Substitutions in a Minibinder Against a HEPN Domain-Containing Protein

The target is a HEPN domain-containing protein from an Acidobacteriota bacterium, and the sequence used may be one domain of it. The binder is a 93-residue minibinder with four helices. Every structure and every binding outcome described here is computed, not measured in a laboratory.

Target sequence: MKKLKPQKVDWAQIERFLQSAEKKLASAQKILAFDEEACLQQAYEAMLKASLGFMFSHGFRARSQPGHHIAIIEFVRARIDKKHFGLLTMFDRLRRKRNMALYDDTGFVSRHDAEHALESARRLIEVIRTDVNARKP

Starting binder sequence: GEDEDADELAEALFEGMVAIQSKENPTDEDIEEFFRALLKALDLSGEDYTKEEKKEYFLDFAYDAYNEMRQKDLAIAAEFKRRARAAFDELMA

The two are predicted to dock like this:
């Protein structure tokens, strides 16, 4: 897969990324009261950051190039328990939703969209944290 | 060979785009160069990509840069967004 490169597993790096994801999720929760679009974006970034940590725990990194978001999502989908596939479907749906703000001036993100993004992010980050902790030496 | 040269050029274009999005004070010329480089990189790297895949890759990458800029300067971010739409229309033409 051209969008990924092997790298040495660095558990300190992995922990920093998972903690950063958890911090971003906490920030997203606070933003919900003020700005649904910003909340959704921060929740999405939290999911991406956690997924990068997951990728690092498997000995890979994403290359900085177009397509790396999709590559990260598919990396997690390929290696996570199938019972969690709905979370990856929602992760991809959130990716597309945030991109609409760039092209579509409506920028519409409902309160429900933002709340669902937060819950999806919380669940995915918890699944990833549990998986990474179980494989940590 | 020649595929390796195109890959190296595409990688250099991506690195240049990342450098632009990292600038504290990006200019209008930086924004123009960003989208020129993005369209070129997708053309070089995308011989197997469908039009829909190019659309997805463009929007993902452009949004990351837009989000970085809006944290620095809303006027620059608004200009970036306007240029993103023009470049996207060119991609999909």
């Amino acid at each position: 897969m051209k969008k990924l490169k092997p790298q040495k597993v660095d558990w300190a790096q992995i922990e920093r990324f998972l903690q950063s994801a958890e911090k971003k999720l906490a920030s997203a929760q606070k933003i919900l009261a003020f700005d649904e679009e910003a909340c959704l974006q921060q929740a999405y970034e939290a999911m991406l950051k956690a997924s990068l940590g997951f990728m690092f725990s498997h000995g890979f990194r994403a290359r900085s190039q177009p397509g790396h978001h999709i590559a990260i999502i598919e990396f997690v989908r390929a290696r996570i328990d199938k019972k969690h596939f709905g979370l990856l479907t929602m992760f991809d749906r959130l990716r597309r939703k945030r991109n609409m703000a760039l092209y579509d001036d409506t920028g519409f993100v409902s309160r429900h969209d933002a709340e669902h993004a937060l819950e999806s992010a919380r669940r995915l980050i918890e699944v990833i944290r549990t998986d990474v902790n179980a494989r940590k030496p | 060979g020649e595929d390796e040269d195109a890959d190296e050029l595409a990688e250099a274009l991506f690195e240049g785009m990342v450098a632009i999005q990292s600038k504290e004070n990006p200019t209008d010329e930086d924004i123009e160069e960003f989208f020129r480089a993005l369209l070129k990189a997708l053309d070089l790297s995308g011989e197997d990509y469908t039009k829909e895949e190019k659309k997805e890759y463009f929007l993902d990458f452009a949004y990351d840069a837009y989000n970085e800029m809006r944290q620095k300067d809303l006027a620059i971010a608004a200009e970036f967004k306007r240029r993103a739409r023009a470049a996207f229309d060119e991609l999909m033409a």

Helix 3 of the binder supplies most of the interface. Its Asp60 forms a salt bridge with target Arg95 and hydrogen bonds with target Arg98 and Asn99, and its Asp64 pairs with target Arg98. Binder Tyr57 and Phe61 cover a target loop around Pro66, while Tyr63 and Tyr66 meet target Leu102. From helix 1, binder Glu11 pairs with target Arg63 and Phe14 rests on target Gln65 and Pro66. From helix 4, binder Lys81 and Arg85 reach target residues 101 to 105. Each design below changes the parent sequence, meaning the best binder so far.

The first design carries p.Asp60Lys + p.Tyr66Ile + p.Asp89Gly. It is predicted to bind far more weakly, so the parent sequence is kept. The model cannot place this variant reliably, so only the old contacts can be discussed. Asp60 faces target Arg95 and Arg98, and a lysine there probably repels both. Tyr66 touches target Leu102, and Asp89 has no lasting contact. The three effects cannot be separated.

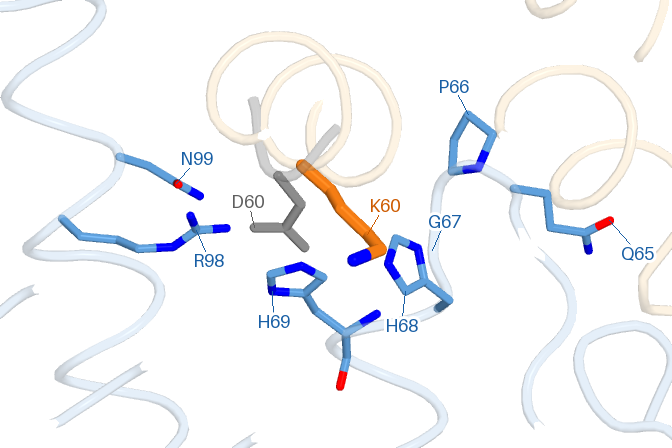
The p.Asp60Lys substitution, with the old side chain in gray, the new one in orange and target residues, including His69, Arg98 and Asn99, in blue. Dashes in these pictures mark polar contacts in a single prediction; the text goes by what most predictions agree on, which may be fewer bonds.

The next design makes one substitution in helix 3, p.Tyr66His. Predicted binding is reduced, and the parent sequence remains. Both side chains pack against target Leu102, so the contact survives in kind. Histidine is smaller and more polar than tyrosine, which may make it a poorer partner for a leucine.

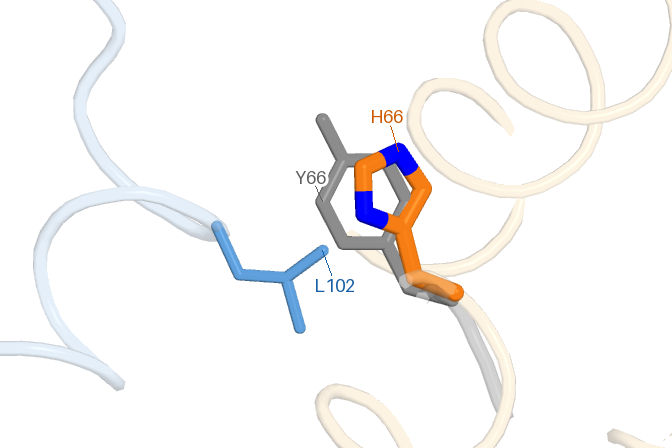
The p.Tyr66His substitution beside target Leu102.

Four substitutions come together in p.Phe14Tyr + p.Glu56Gln + p.Asp60Tyr + p.Arg70Leu. The set is predicted to destabilize the complex severely and is not carried forward. No trustworthy pose is available. In the parent sequence, Glu56 and Asp60 both form salt bridges with target Arg95. Neither replacement is charged, so losing that pairing is a likely part of the problem, though the share of each substitution is unknown.

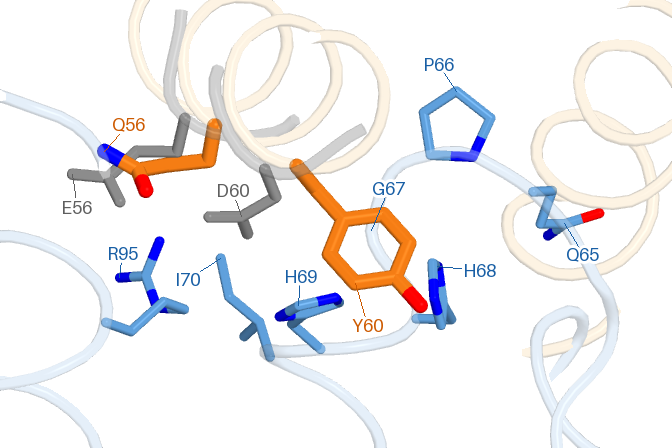
The p.Glu56Gln and p.Asp60Tyr substitutions near target His69 and Arg95.

The following design combines p.Tyr49Trp + p.Glu56Pro + p.Tyr57Met + p.Lys81Tyr. It is expected to hurt binding badly, and the parent sequence stands. Again the modelled position is too uncertain to read. The old residues hydrogen-bond to target Lys3 (Tyr49), pair with Arg95 (Glu56), cover Pro66 and its neighbors (Tyr57), and engage Ala101, Leu102 and Asp105 (Lys81). Proline is a known helix breaker, so placing one within helix 3 may disturb more than its own contact.

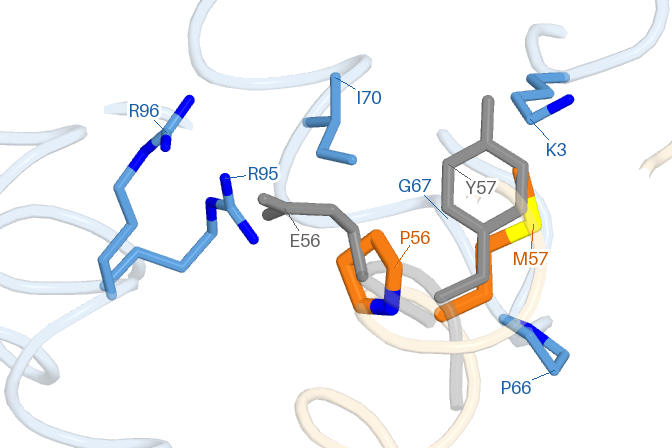
The p.Glu56Pro and p.Tyr57Met substitutions near target Lys3, Pro66 and Arg95.

On helix 1, p.Phe14Tyr is now made alone. This design is predicted to bind more tightly and becomes the parent sequence. Phenylalanine and tyrosine both rest on target Gln65 and Pro66, so the listed contacts do not explain the gain. Tyrosine keeps the aromatic ring and adds a polar hydroxyl, which may suit a surface that includes a glutamine. The result also suggests that this substitution was not what spoiled the earlier group of four.

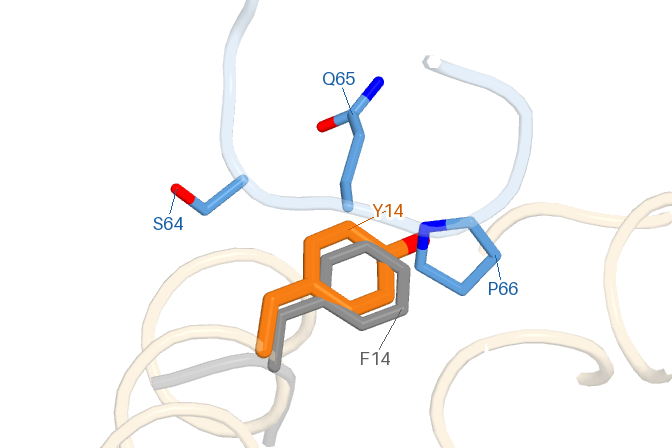
The p.Phe14Tyr substitution beside target Ser64, Gln65 and Pro66.

Helix 3 then receives p.Tyr57Phe + p.Asp60Leu + p.Phe61Glu + p.Tyr63Phe. This combination is predicted to diminish binding greatly, and the parent sequence is unchanged. The pose is unreliable. Asp60 again loses its charge opposite target Arg95, and Phe61, which lies against target Gln65, Pro66 and His68, becomes acidic. Removing the charge at position 60 probably costs the salt bridge, but the set does not show which substitution matters most.

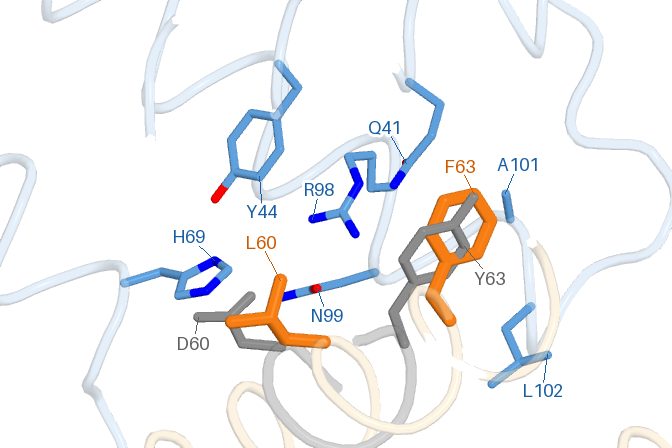
The p.Asp60Leu and p.Tyr63Phe substitutions near target Gln41, His69, Arg98 and Leu102.

Another design brings p.Tyr49Trp + p.Leu59Gln + p.Asp60Gln + p.Phe88Met. Its complex is predicted to be much less stable, so the parent sequence stays in place. No pose can be trusted here either. Leu59 packs on target Asn99 and Tyr103, and Phe88 also meets Tyr103. Glutamine at position 60 is polar but uncharged, so it probably cannot replace aspartate's salt bridge with target Arg95. The other three substitutions may contribute.

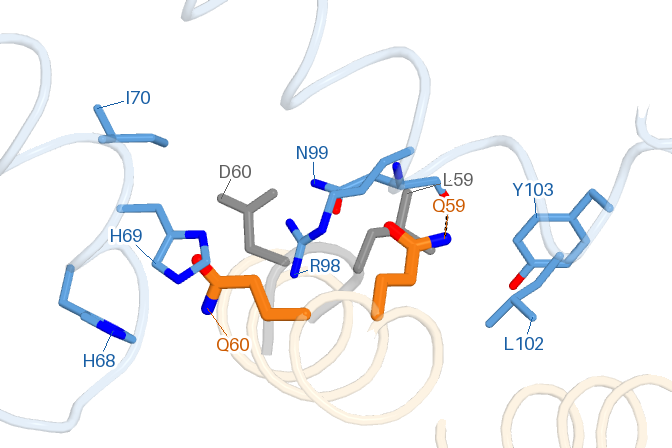
The p.Leu59Gln and p.Asp60Gln substitutions near target His69, Asn99 and Tyr103.

Three helices change in p.Glu11Gln + p.Tyr63Asp + p.Arg85Val. Predicted binding is reduced by a wide margin, and the design is set aside. Gln11 loses the salt bridge with target Arg63, although binder Asp7 picks one up. Asp63 gains a salt bridge with target Arg98 but gives up Gln41, and Val85 loses the hydrogen bond to the backbone of Leu102. Tyr14 also leaves Gln65 and Pro66. One new salt bridge seems not to repay these combined losses.

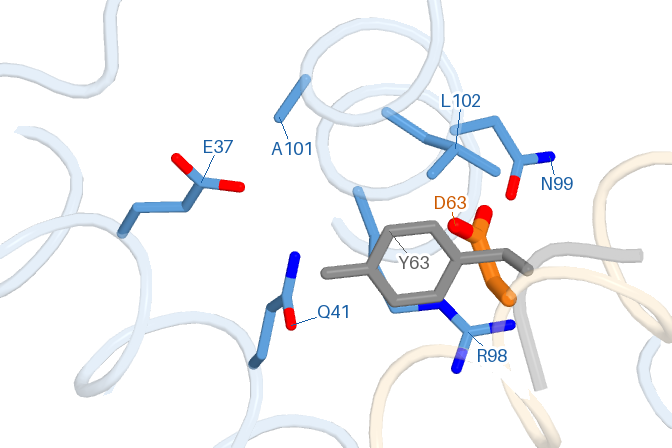
The p.Tyr63Asp substitution near target Gln41, Arg98 and Leu102.

Next come p.Val18Lys + p.Ser45Phe + p.Tyr57Met + p.Tyr63Phe. Together they are predicted to boost binding, and the design becomes the new parent sequence. Phe45, on helix 2, gains contact with target Met1 and Pro66, where serine had none. Met57 keeps Pro66 and Gly67 but drops Lys3 and Ile70. Phe63 keeps its old partners and adds Ala101, while binder Arg70 gains a hydrogen bond with target Gln41. The added nonpolar surface at position 45 may help, but no substitution can be credited alone.

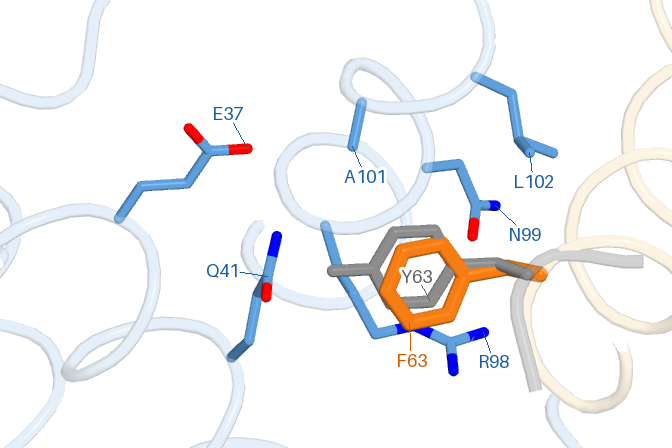
The p.Tyr63Phe substitution near target Gln41, Arg98, Ala101 and Leu102.

A single substitution on helix 4 follows, p.Lys81Met. It is predicted to weaken binding strongly, and the parent sequence is retained. Met81 still packs on target Leu102 and also touches Ala101, but it cannot make lysine's hydrogen bond to the backbone of Ala101. That polar link appears to be worth more than the extra nonpolar contact.

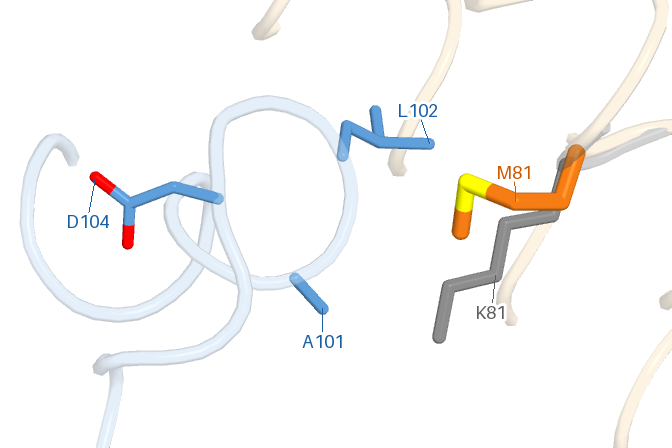
The p.Lys81Met substitution near target Ala101, Leu102 and Asp104.

Also on helix 4, p.Phe88Leu is tested alone. Predicted binding is essentially unchanged, and the parent sequence is kept. Phe88 packs on target Tyr103, whereas the smaller Leu88 only grazes it. This contact therefore seems to contribute little.

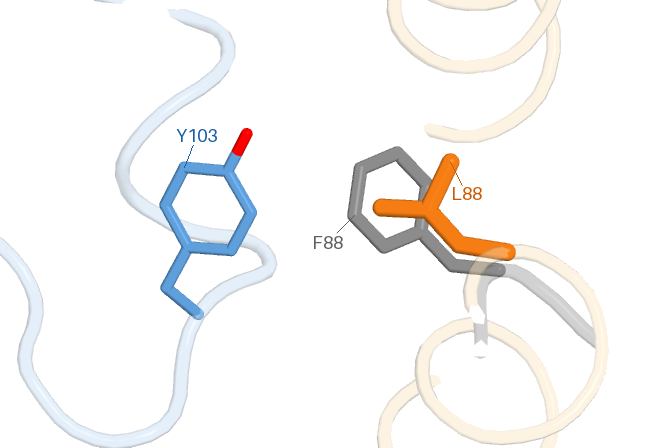
The p.Phe88Leu substitution beside target Tyr103.

The next set is p.Ala10Ile + p.Glu15Asp + p.Ala65Gly. The design is predicted to stabilize the complex further and becomes the parent sequence. Ile10, larger than alanine, now packs on target Gln65. Positions 15 and 65 have no lasting target contact before or after. Elsewhere, binder Glu11 gains a salt bridge with target Lys5, and Tyr14 shifts from Pro66 toward Ser64 and His68. Greater bulk at position 10 is a plausible contributor, but the three substitutions are not separated.

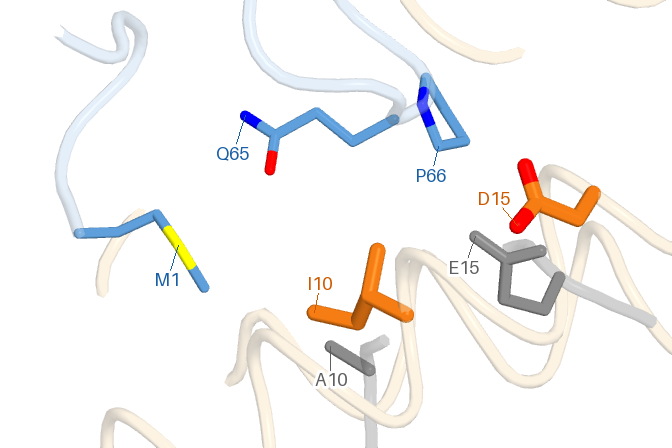
The p.Ala10Ile and p.Glu15Asp substitutions near target Met1, Gln65 and Pro66.

Then p.Phe45Leu + p.Asp48Phe + p.Met57Gln are combined. This set is expected to hurt binding considerably, and the parent sequence stays. Leu45 keeps target Met1 but loses Gln65, Phe48 finds no stable partner, and Gln57 gives up its packing on Pro66. Phe61 regains Pro66, yet Tyr14 leaves Ser64 and His68. Polar glutamine may suit the proline surface less well than methionine, though the losses are shared.

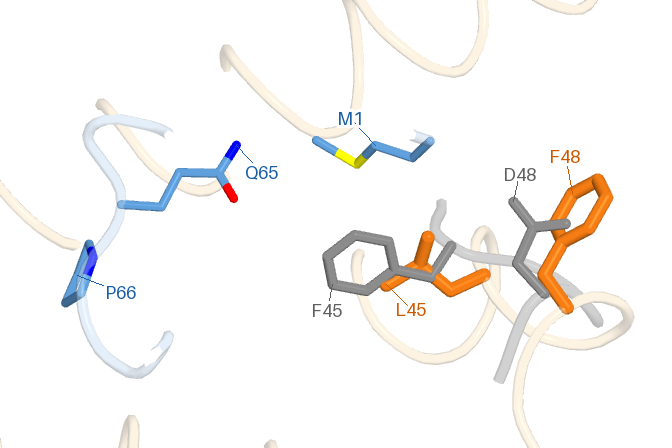
The p.Phe45Leu and p.Asp48Phe substitutions near target Met1, Gln65 and Pro66.

One substitution near the end of helix 3, p.Arg70Lys, keeps the positive charge. Even so, the complex is predicted to be far less stable, and arginine remains in the parent sequence. Arg70 now forms a salt bridge with target Glu37, while Lys70 has only a faint contact with Gln41. Charge alone seems insufficient here; arginine's larger head group may matter.

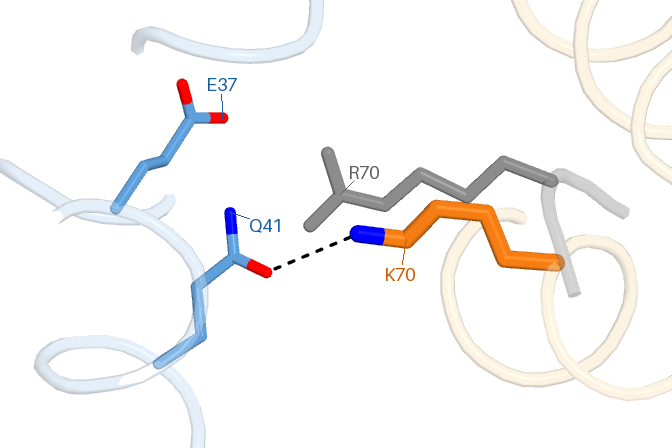
The p.Arg70Lys substitution near target Glu37 and Gln41.

Position 81 changes again in p.Lys81Ala. A large drop in binding is predicted, so lysine is retained. Alanine loses the hydrogen bond to the backbone of target Ala101 and the salt bridge with Asp105, leaving a slight touch on Leu102. Gains by Tyr49 and Phe61 elsewhere do not appear to compensate for the missing charged, polar side chain.

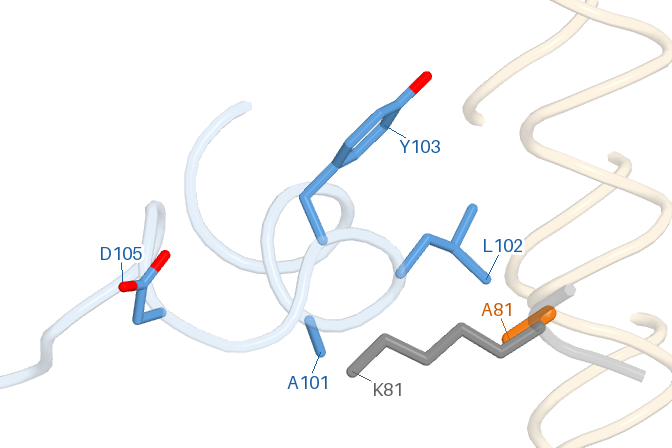
The p.Lys81Ala substitution near target Ala101, Leu102 and Asp105.

Helices 1 and 3 are altered by p.Glu11Asp + p.Tyr14His + p.Met57Glu + p.Asp64Asn. The design is predicted to bind much more weakly and is not adopted. Its pose is uncertain. In the parent sequence, Glu11 pairs with target Lys5 and Arg63, Tyr14 packs on Ser64, Gln65 and His68, and Met57 covers Pro66 and Gly67. Asp64 pairs with Arg98 but also lies near the like-charged Glu45. Asparagine would relieve that repulsion, but probably at the cost of the salt bridge.

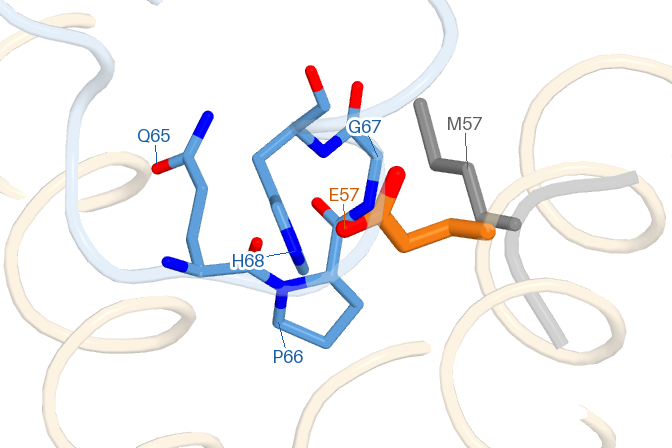
The p.Met57Glu substitution near target Gln65, Pro66 and His68.

A further design holds p.Phe45Ser + p.Phe63Tyr + p.Tyr66Trp + p.Phe88Leu. It is predicted to bind more weakly, and the parent sequence stands. Ser45 loses target Met1 and Gln65. Tyr63 keeps most of its contacts, Trp66 adds Ala101 to Leu102, and Leu88 barely meets Tyr103, a change that had little effect alone in an earlier parent. Losing the aromatic bulk at position 45 is a reasonable suspect, but not an isolated cause.

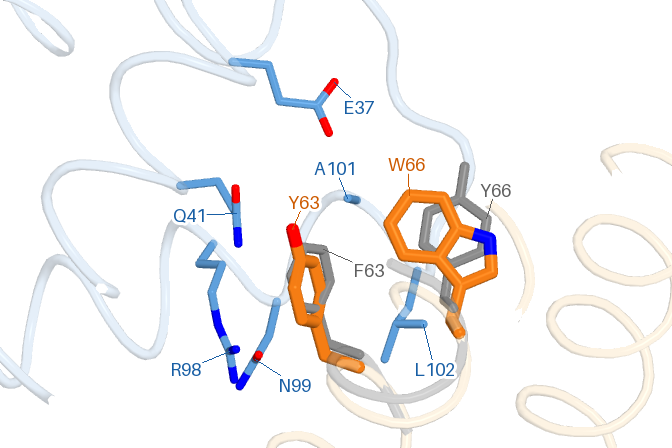
The p.Phe63Tyr and p.Tyr66Trp substitutions near target Gln41, Arg98, Ala101 and Leu102.

The best design overall is therefore the parent sequence that carries p.Ala10Ile + p.Phe14Tyr + p.Glu15Asp + p.Val18Lys + p.Ser45Phe + p.Tyr57Met + p.Tyr63Phe + p.Ala65Gly. It is predicted to bind far more tightly than the starting binder, with a confident modelled interface.

Final binder sequence: GEDEDADELIEALYDGMKAIQSKENPTDEDIEEFFRALLKALDLFGEDYTKEEKKEMFLDFAFDGYNEMRQKDLAIAAEFKRRARAAFDELMA

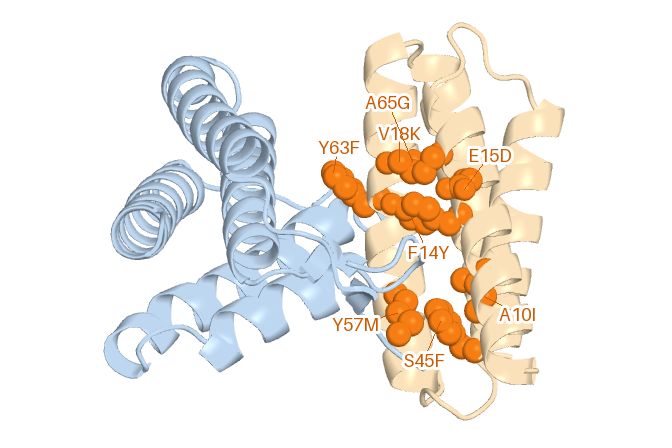
The whole final complex, with the target in pale blue, the binder in pale orange and the side chains that differ from the start as orange spheres.

What this target wants, as far as the predictions show, is a binder that matches its charged and polar groups while covering its nonpolar patches. The clearest evidence comes from single substitutions. Position 81 favors lysine, which serves both the backbone of target Ala101 and the acid Asp105; methionine and alanine both fail there. Position 70 favors arginine over lysine opposite Glu37. Position 66 favors tyrosine over histidine against Leu102, and position 14 favors tyrosine over phenylalanine. Position 88 tolerates phenylalanine or leucine.

Other lessons are less certain because substitutions came together. Acids at positions 11, 56, 60 and 64 suit the basic residues Lys5, Arg63, Arg95 and Arg98, and every set that replaces Asp60 is predicted to do badly. Phenylalanine at 45, methionine at 57 and phenylalanine at 63 belong to an improved set, although the last two also appear in failed ones. Isoleucine at 10 belongs to another improved set. The predictions advise against putting a positive charge beside Arg95 and Arg98, removing the polar reach of Lys81, or trading nonpolar cover around Pro66 for polar or acidic side chains.